The target is a regulatory GntR family protein from Pseudonocardiaceae.

Target sequence: MYRQVADDIAAMVKSGELEQGSRLPAEYELMEIYAVSRPTIRSAMAELSKAGVVAVVRGRGTYVKRRS

Starting antibody Fv, numbered sequentially along each chain: VH: EVQLVQSGAEVKKPGASVKVSCKASGYTAKYDLAHWVRQAPGQGLEWIGYILVVKGKTTYRRKFQGRVTMTADTSTSTVYMELSSLRSEDTAVYYCARKNPMLPSPENYYWGQGTLVTVSS VL: DVQVTQSPSSLSASVGDRVTITCRSSQSLLYSDGINRLSWYLHKPGKAPQLLIYEASNRKSGVPDRFSGSGSGTDFTLTISSLQPEDFATYYCQQYLFLPWTFGQGTKVEIK

Here is the predicted structure of the unmutated complex.
């Protein structure tokens, strides 16, 4: 489940639908969009962060990482 | 060139159903979250519910559960809202508002032109 | 349901006047990311609602500088610094943190 969420977001980043530096929806919004639990969203964000696709910024949200 | 075009005005009798359409063009609409909002004469704006197009997931305001059905046809980029068991109180202009929910800002919503539904004897 | 309540319900003003509309929410609209989920819309008969302000204070692209939003948590304000003839409309605040979306009852602004 979380891997499917991560793959979907990564594909949108690769296609340019989610621009570098842009902010992702909040956690509660991602839970609604994907119809999954908070732990599932958190696992997906952790995978994307490890892959260098996003940066999680405490108190501000998750952003598409700039490549450079 | 982004457009949301809603179906034309409808006149219905109490007890009937109405199905309003909202067709998107000029962008990739398959990811859309499509909200429906109405305004009765002399009243404020009232949220009805939404459909998430890619999964067909719906969420309805409690007062409309049992009378409203939202569907999507991805081949035509069109979403529908059907309201059954119509009453005179359902007379309103019905609006759709659509965006990719992965774009978190409300700035990215596009709004349809509105559809007048009149329920009269 | 989260209630959002506007004040005043209506007002009459002249071109050039400063207009202030307030919106109070029954629950905080400030999420843990520091963003208030409150919007302001302008609505004219026969037209779709037009977004003016989102995230309490961010002006939508293309909206004139005379429109500004402020506030946080439960108390919010829309200000029109110098009312123009095209600004007579009904204004709505809308919370979008909780489902269902809820709108204020509206503030009708009439030009004298």
């Amino acid at each position: 489940m979380y891997r499917q969420v991560a793959d979907d977001i990564a594909a949108m980043v690769k296609s340019g639908e989610l621009e570098q530096g842009s902010r992702l929806p909040a956690e509660y919004e991602l839970m609604e969009i994907y119809a999954v639990s908070r732990p599932t969203i958190r696992s997906a964000m952790a995978e994307l962060s490890k892959a260098g696709v996003v940066a999680v910024v405490r108190g501000r949200g998750t952003y598409v990482k700039r490549r450079s | 060139e982004v457009q949301l075009v809603q179906s034309g005005a409808e006149v219905k009798k109490p007890g009937a159903s109405v199905k309003v359409s909202c067709k998107a063009s000029g962008y990739t609409a398959k990811y859309d979250l499509a909200h429906w909002v109405r305004q009765a004469p002399g009243q404020g704006l009232e949220w009805i519910g939404y459909i998430l197009v890619v999964k067909g997931k719906t969420t309805y305001r409690r007062k409309f559960q049992g009378r409203v059905t939202m569907t999507a046809d991805t081949s035509t980029s069109t979403v529908y809202m059907e309201l059954s068991s119509l009453r005179s109180e359902d007379t309103a202009v019905y609006y759709c508002a659509r965006k990719n929910p992965m774009l978190p800002s409300p700035e990215n919503y596009y709004w349809g032109q509105g559809t007048l539904v009149t329920v009269s004897s | 349901d989260v209630q959002v309540t506007q004040s005043p319900s209506s007002l009459s003003a002249s071109v050039g006047d400063r207009v202030t509309i307030t919106c109070r929410s029954s629950q905080s609209l400030l999420y843990s990311d520091g963003i208030n989920r409150l919007s302001w819309y302008l609505h004219k008969p026969g037209k779709a609602p037009q977004l003016l302000i989102y995230e309490a204070s961010n002006r939508k692209s293309g909206v004139p500088d005379r429109f500004s939003g402020s506030g946080s948590g439960t108390d919010f304000t829309l200000t029109i610094s110098s009312l123009q003839p095209e600004d007579f409309a009904t204004y709505y605040c809308q919370q979008y943190l909780f489902l269902p979306w809820t709108f204020g009852q509206g503030t009708k602004v009439e030009i004298k």

All structures and binding effects here come from computation, not measurement.

Step 1. Light-chain R37 forms a salt bridge with target E29 but sits near the like-charged target R23. What does R37Y do?

Result: The edit is predicted to be damaging, and the starting design remains the incumbent. The tyrosine only grazes target R23, and heavy-chain P104 loses contact with target P25. The salt bridge probably outweighs any relief from separating two positive charges.

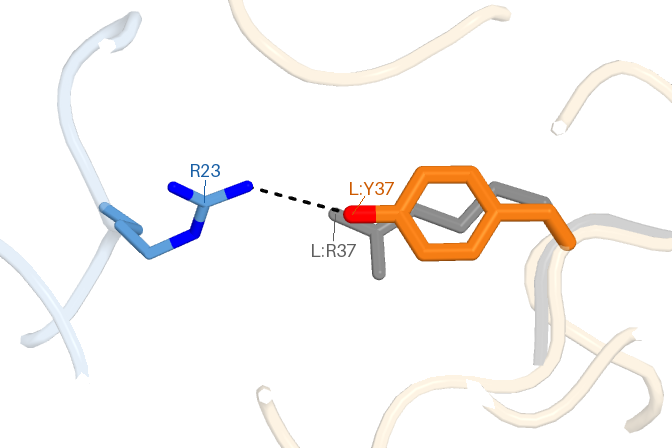
Light-chain R37Y near target R23, with the old binder laid onto the new pose, the old side chain gray, the new orange and the target blue. In every panel, a dashed line is a polar contact in that particular model; the discussion ignores those that don't recur across predictions.

Step 2. Heavy-chain T59 and light-chain L99 both brush target E32, while light-chain I35 rests against target R23. How do heavy-chain T59R and light-chain I35P and L99N fare together?

Result: The combination is predicted to be damaging and is dropped. Target E32 gains a salt bridge from the arginine and a hydrogen bond from the asparagine. However, the proline hardly reaches target R23, which also loses its salt bridge with light-chain E55. Those losses may outweigh the gains.

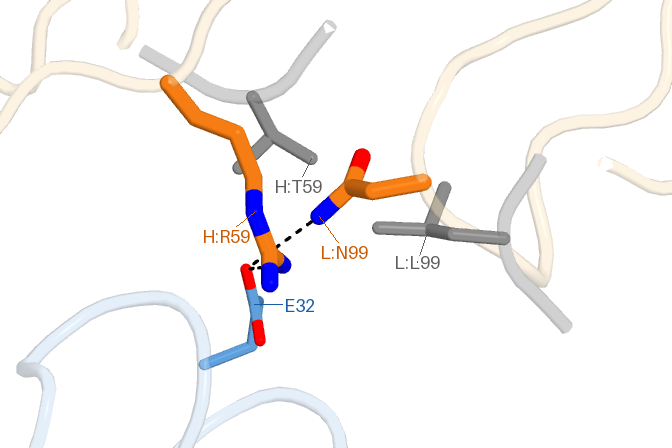
Heavy-chain T59R and light-chain L99N beside target E32.

Step 3. Heavy-chain N100 lightly touches target E17, and light-chain E55 pairs with target R23. What follows from heavy-chain N100L with light-chain E55D?

Result: This pair is predicted to be severely damaging, so the incumbent stays. The variant cannot be placed reliably on the target, leaving no contacts to interpret. Aspartate may be too short for the salt bridge, but either edit could be responsible.

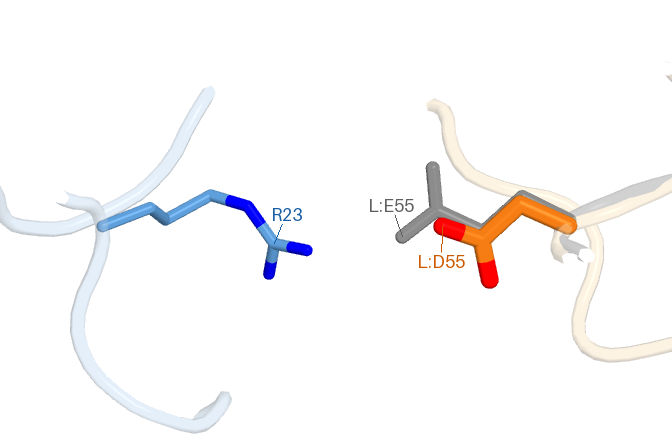
Light-chain E55D and target R23, with the variant laid onto the earlier design's pose.

Step 4. Heavy-chain P104, in CDR-H3, lies against target R23, L24 and P25, whereas light-chain F98 has no stable target contact. What about heavy-chain P104I with light-chain F98E?

Result: Predicted to be advantageous, both edits enter the incumbent. The isoleucine contacts target R23 and P25, while the glutamate finds no lasting partner. Elsewhere, heavy-chain Y31 meets target Y34, heavy-chain L52 meets target E32, and heavy-chain N100 hydrogen-bonds to target E17. Replacing a rigid proline may let the loop settle better, though this step does not separate the edits.

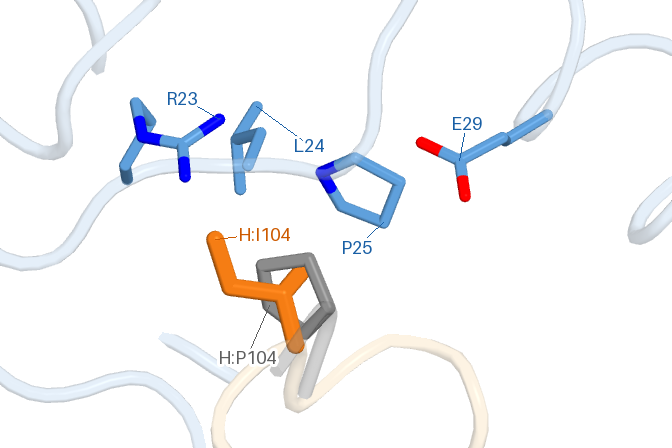
Heavy-chain P104I with target R23, L24, P25 and E29.

Step 5. Next door, heavy-chain L103 skims target E17 and L18. Does L103I make a difference?

Result: The swap is predicted to be advantageous and is carried forward. Isoleucine touches the same residues just as lightly, so local contacts do not explain the gain. Farther off, heavy-chain Y31 meets target M12 and light-chain R37 and L97 engage target Y28, although light-chain D33 loses a salt bridge with target R23.

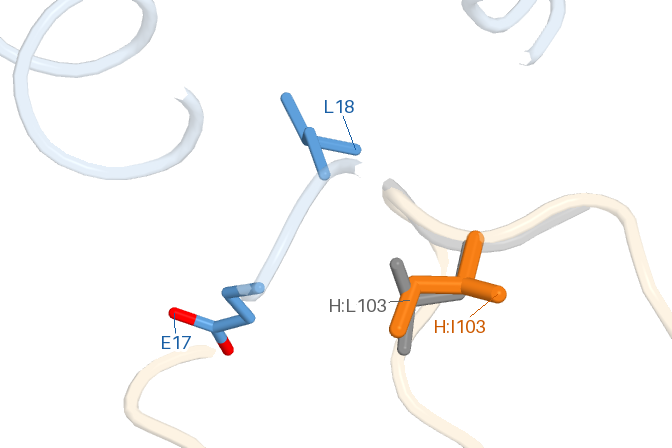
Heavy-chain L103I beside target E17 and L18.

Step 6. In this incumbent, heavy-chain I104 covers target R23, L24 and P25, and light-chain L30 makes no consistent target contact. What happens with heavy-chain I104P and light-chain L30Y?

Result: Together they are predicted to be severely damaging, and neither is kept. Proline reaches the same target residues and the tyrosine stays unengaged, while heavy-chain L52 parts from target E32. So small a change in contacts does not account for so large a drop.

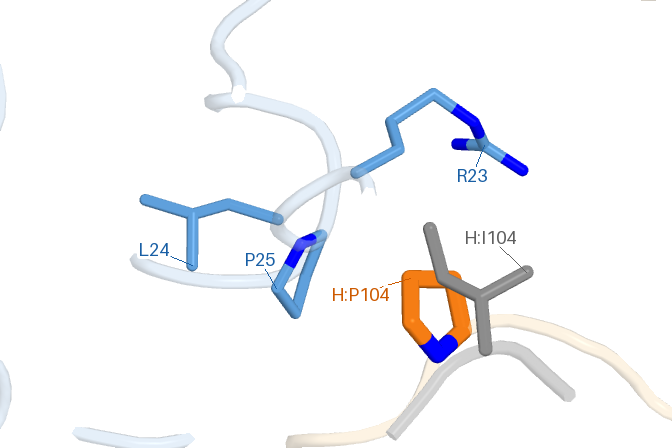
Heavy-chain I104P against target R23, L24 and P25.

Step 7. Heavy-chain I103 grazes target E17 and L18, while light-chain L30 and P100 have no regular target partner. How does the design respond to heavy-chain I103L with light-chain L30Y and P100L?

Result: The set is predicted to be tolerated, an essentially neutral change that leaves the incumbent in place. The edited positions gain no contacts. Nearby, light-chain E98 replaces light-chain L97 against target Y28, and light-chain L99 meets target E32, suggesting a roughly even exchange within CDR-L3.

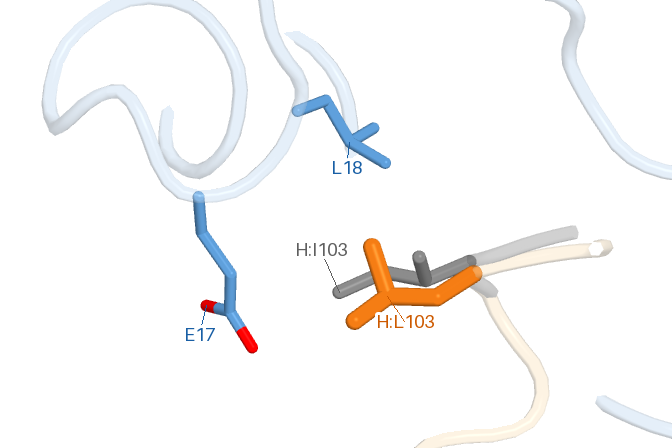
Heavy-chain I103L near target E17 and L18.

Step 8. With heavy-chain I104 still lying across target R23, L24 and P25, what does I104P do alone?

Result: By itself, the reversal is predicted to be severely damaging and is discarded. Proline retains only a faint touch on target R23. Heavy-chain Y31 loses target Y34, and heavy-chain L52 and K57 lose their packing and salt bridge, respectively, with target E32. This isolates the value of isoleucine, which may help seat the other heavy-chain loops.

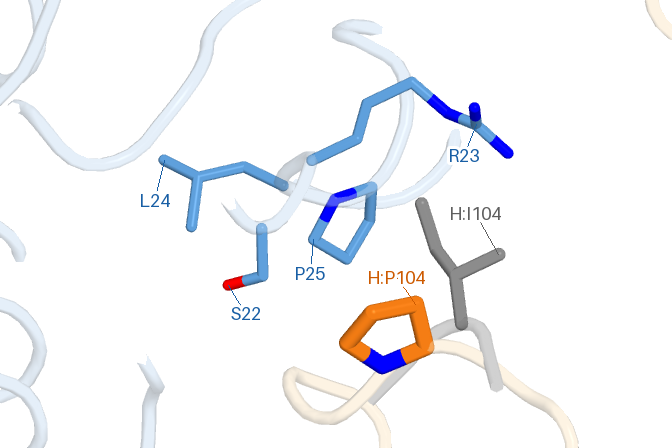
Heavy-chain I104P with target S22, R23, L24 and P25.

Step 9. Heavy-chain K57 makes a salt bridge with target E32, heavy-chain T59 brushes that glutamate, and light-chain L97 leans on target Y28. What comes of heavy-chain K57S and T59S plus light-chain L97F?

Result: The incumbent stands, as these edits are predicted to be highly damaging. None of the new side chains holds a target contact, the binder shifts, and heavy-chain Y50 loses its hydrogen bond to target E32. Short, neutral serines probably cannot hold that acid, though the phenylalanine may share the blame.

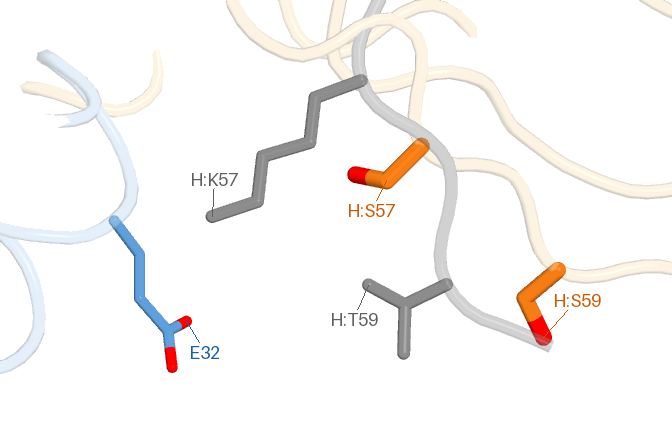
Heavy-chain K57S and T59S with target E32.

Step 10. Light-chain S32 just reaches target G59, light-chain I35 contacts target R23, and light-chain L97 contacts target Y28. Where do S32N, I35Q and L97F lead?

Result: This variant is predicted to be severely damaging and is set aside. All the edited positions disengage, and light-chain Y31 comes away from target A26 and Y28. The light chain seems to lose much of its footing, but no single edit can be blamed.

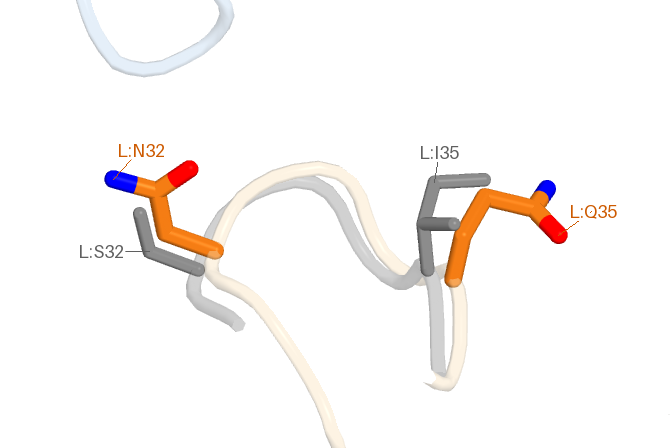
Light-chain I35Q and S32N, with the old binder laid onto the new pose and no target residue close enough to draw.

Step 11. Heavy-chain Y50 hydrogen-bonds to target E32, and light-chain Y31 rests on target A26 and Y28. Light-chain R37, near target R23, bonds with target Y28 and E29. What is the effect of heavy-chain Y50F with light-chain Y31R and R37L?

Result: The trio is predicted to be highly damaging, leaving the incumbent unchanged. The binder moves, the phenylalanine and leucine lack stable contacts, and the new arginine lands near target R23. Lost polar bonds and charge repulsion are both plausible causes.

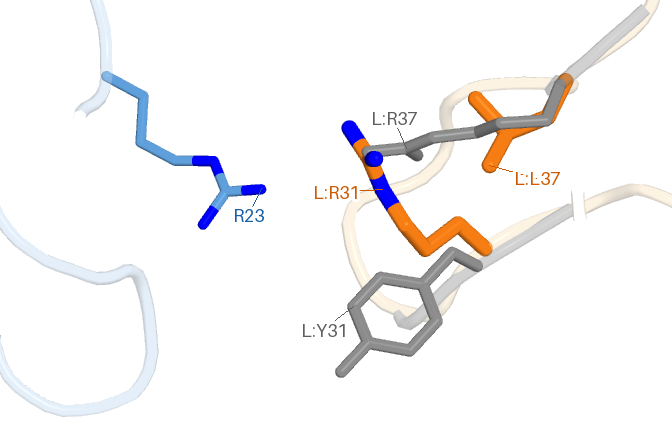
Light-chain Y31R and R37L with target R23, the old binder laid onto the new pose.

Step 12. Heavy-chain I104 presents a nonpolar surface to target R23, L24 and P25. How does I104N compare?

Result: Asparagine is predicted to be severely damaging, so isoleucine stays. The same target residues are touched, though heavy-chain L52 loses target E32. Since both polar asparagine and ring-constrained proline fall short, the site probably favors a hydrophobic side chain without proline's backbone restriction.

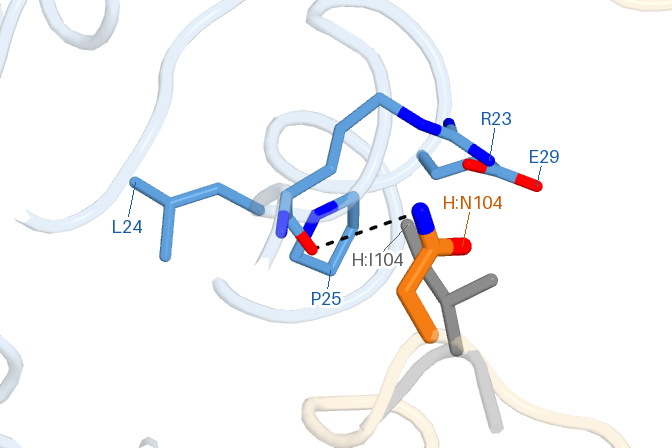
Heavy-chain I104N among target R23, L24, P25 and E29.

Step 13. Heavy-chain I103 skims target E17 and L18, and light-chain E98 and P100 lack persistent target contacts. What do heavy-chain I103L and light-chain E98H and P100L bring?

Result: They are predicted to be advantageous, and all join the incumbent. The histidine lies against target Y28 and makes a backbone hydrogen bond with it, while contacts at the other edited positions are unchanged. Light-chain L99 meets target E29 and E32, and light-chain D33 regains its salt bridge with target R23. Both leucine edits appear in the neutral step 7, pointing to histidine as the likely contributor, although light-chain L30Y clouds that comparison.

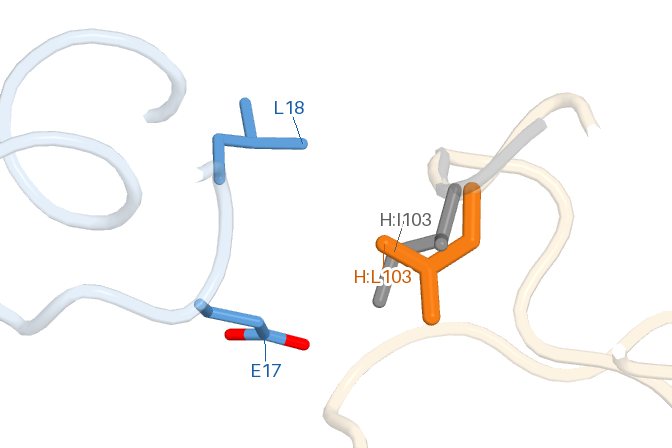
Heavy-chain I103L alongside target E17 and L18.

Step 14. Heavy-chain K30 forms a salt bridge with target D8, heavy-chain K55 touches target A35, and light-chain I35 sits against target R23. What if heavy-chain K30Y and K55Y are combined with light-chain I35D?

Result: Predicted to be severely damaging, the combination is not kept. Heavy-chain Y55 hydrogen-bonds to target D8 and contacts target Y34, and light-chain D35 pairs with target R23. Yet heavy-chain Y30 disengages and light-chain D33 loses target R60. The new bonds apparently fail to repay the lost salt bridge and packing.

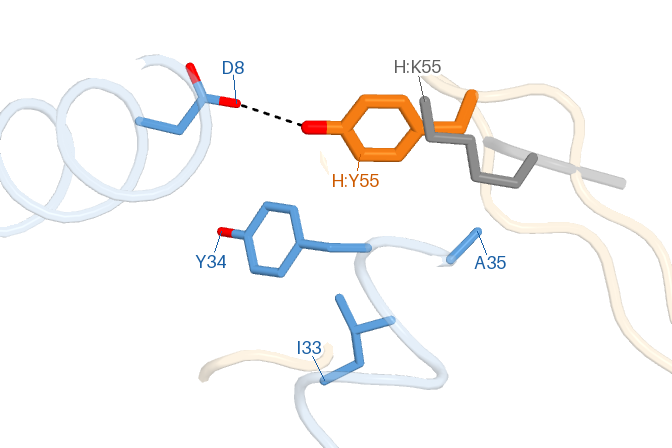
Heavy-chain K55Y with target D8, I33, Y34 and A35.

Step 15. Heavy-chain Y31 hydrogen-bonds to target D8 and nestles against target M12, I33 and Y34, while light-chain Y31 covers target A26 and Y28. How do heavy-chain Y31F and light-chain Y31D fare?

Result: The pair is predicted to be tolerated, with no clear change, and the incumbent is retained. Phenylalanine gives up target D8 but keeps the other contacts, and aspartate gives up target A26 but hydrogen-bonds to target Y28. The heavy-chain ring may matter more than its hydroxyl.

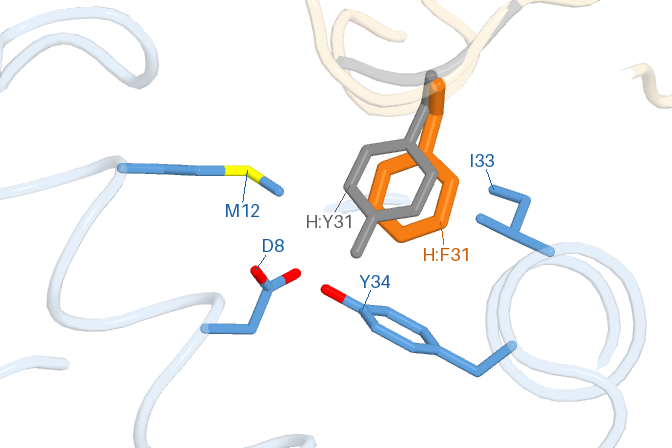
Heavy-chain Y31F with target D8, M12, I33 and Y34.

The best design overall comes from step 13. It carries heavy-chain P104I and light-chain F98H and P100L, and is predicted to bind far better than the start.

Final sequence: VH: EVQLVQSGAEVKKPGASVKVSCKASGYTAKYDLAHWVRQAPGQGLEWIGYILVVKGKTTYRRKFQGRVTMTADTSTSTVYMELSSLRSEDTAVYYCARKNPMLISPENYYWGQGTLVTVSS VL: DVQVTQSPSSLSASVGDRVTITCRSSQSLLYSDGINRLSWYLHKPGKAPQLLIYEASNRKSGVPDRFSGSGSGTDFTLTISSLQPEDFATYYCQQYLHLLWTFGQGTKVEIK

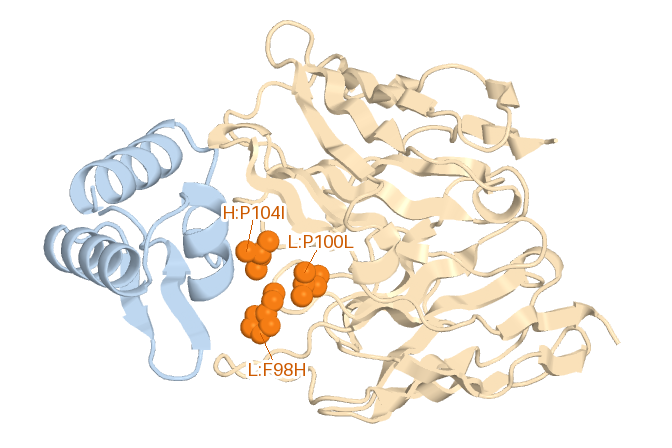
The whole final complex, with the target pale blue, the binder pale orange and side chains that differ from the start as orange spheres.

What does this target want from a binder? The predictions favor a hydrophobic CDR-H3. Heavy-chain M102, never edited here, sits among target I9, M12, L18, P25, L30, I33 and Y34, with an aromatic ring at heavy-chain position 31 sharing that patch. The best-supported preference is isoleucine at heavy-chain position 104, against target R23 to P25.

Around this core, the models favor complementary polar groups: heavy-chain Y50 and K57 at target E32, heavy-chain K30 at target D8, and light-chain D33 and E55 at target R23. They also favor keeping light-chain R37, a nonpolar light-chain I35 beside target R23, and light-chain L97 and H98 against target Y28. Most of these preferences rest on contacts or grouped edits and are less certain.

The predictions argue against proline or asparagine at heavy-chain position 104, stripping target E32 of its partners, adding positive charge near target R23, and trading established packing for an extra salt bridge.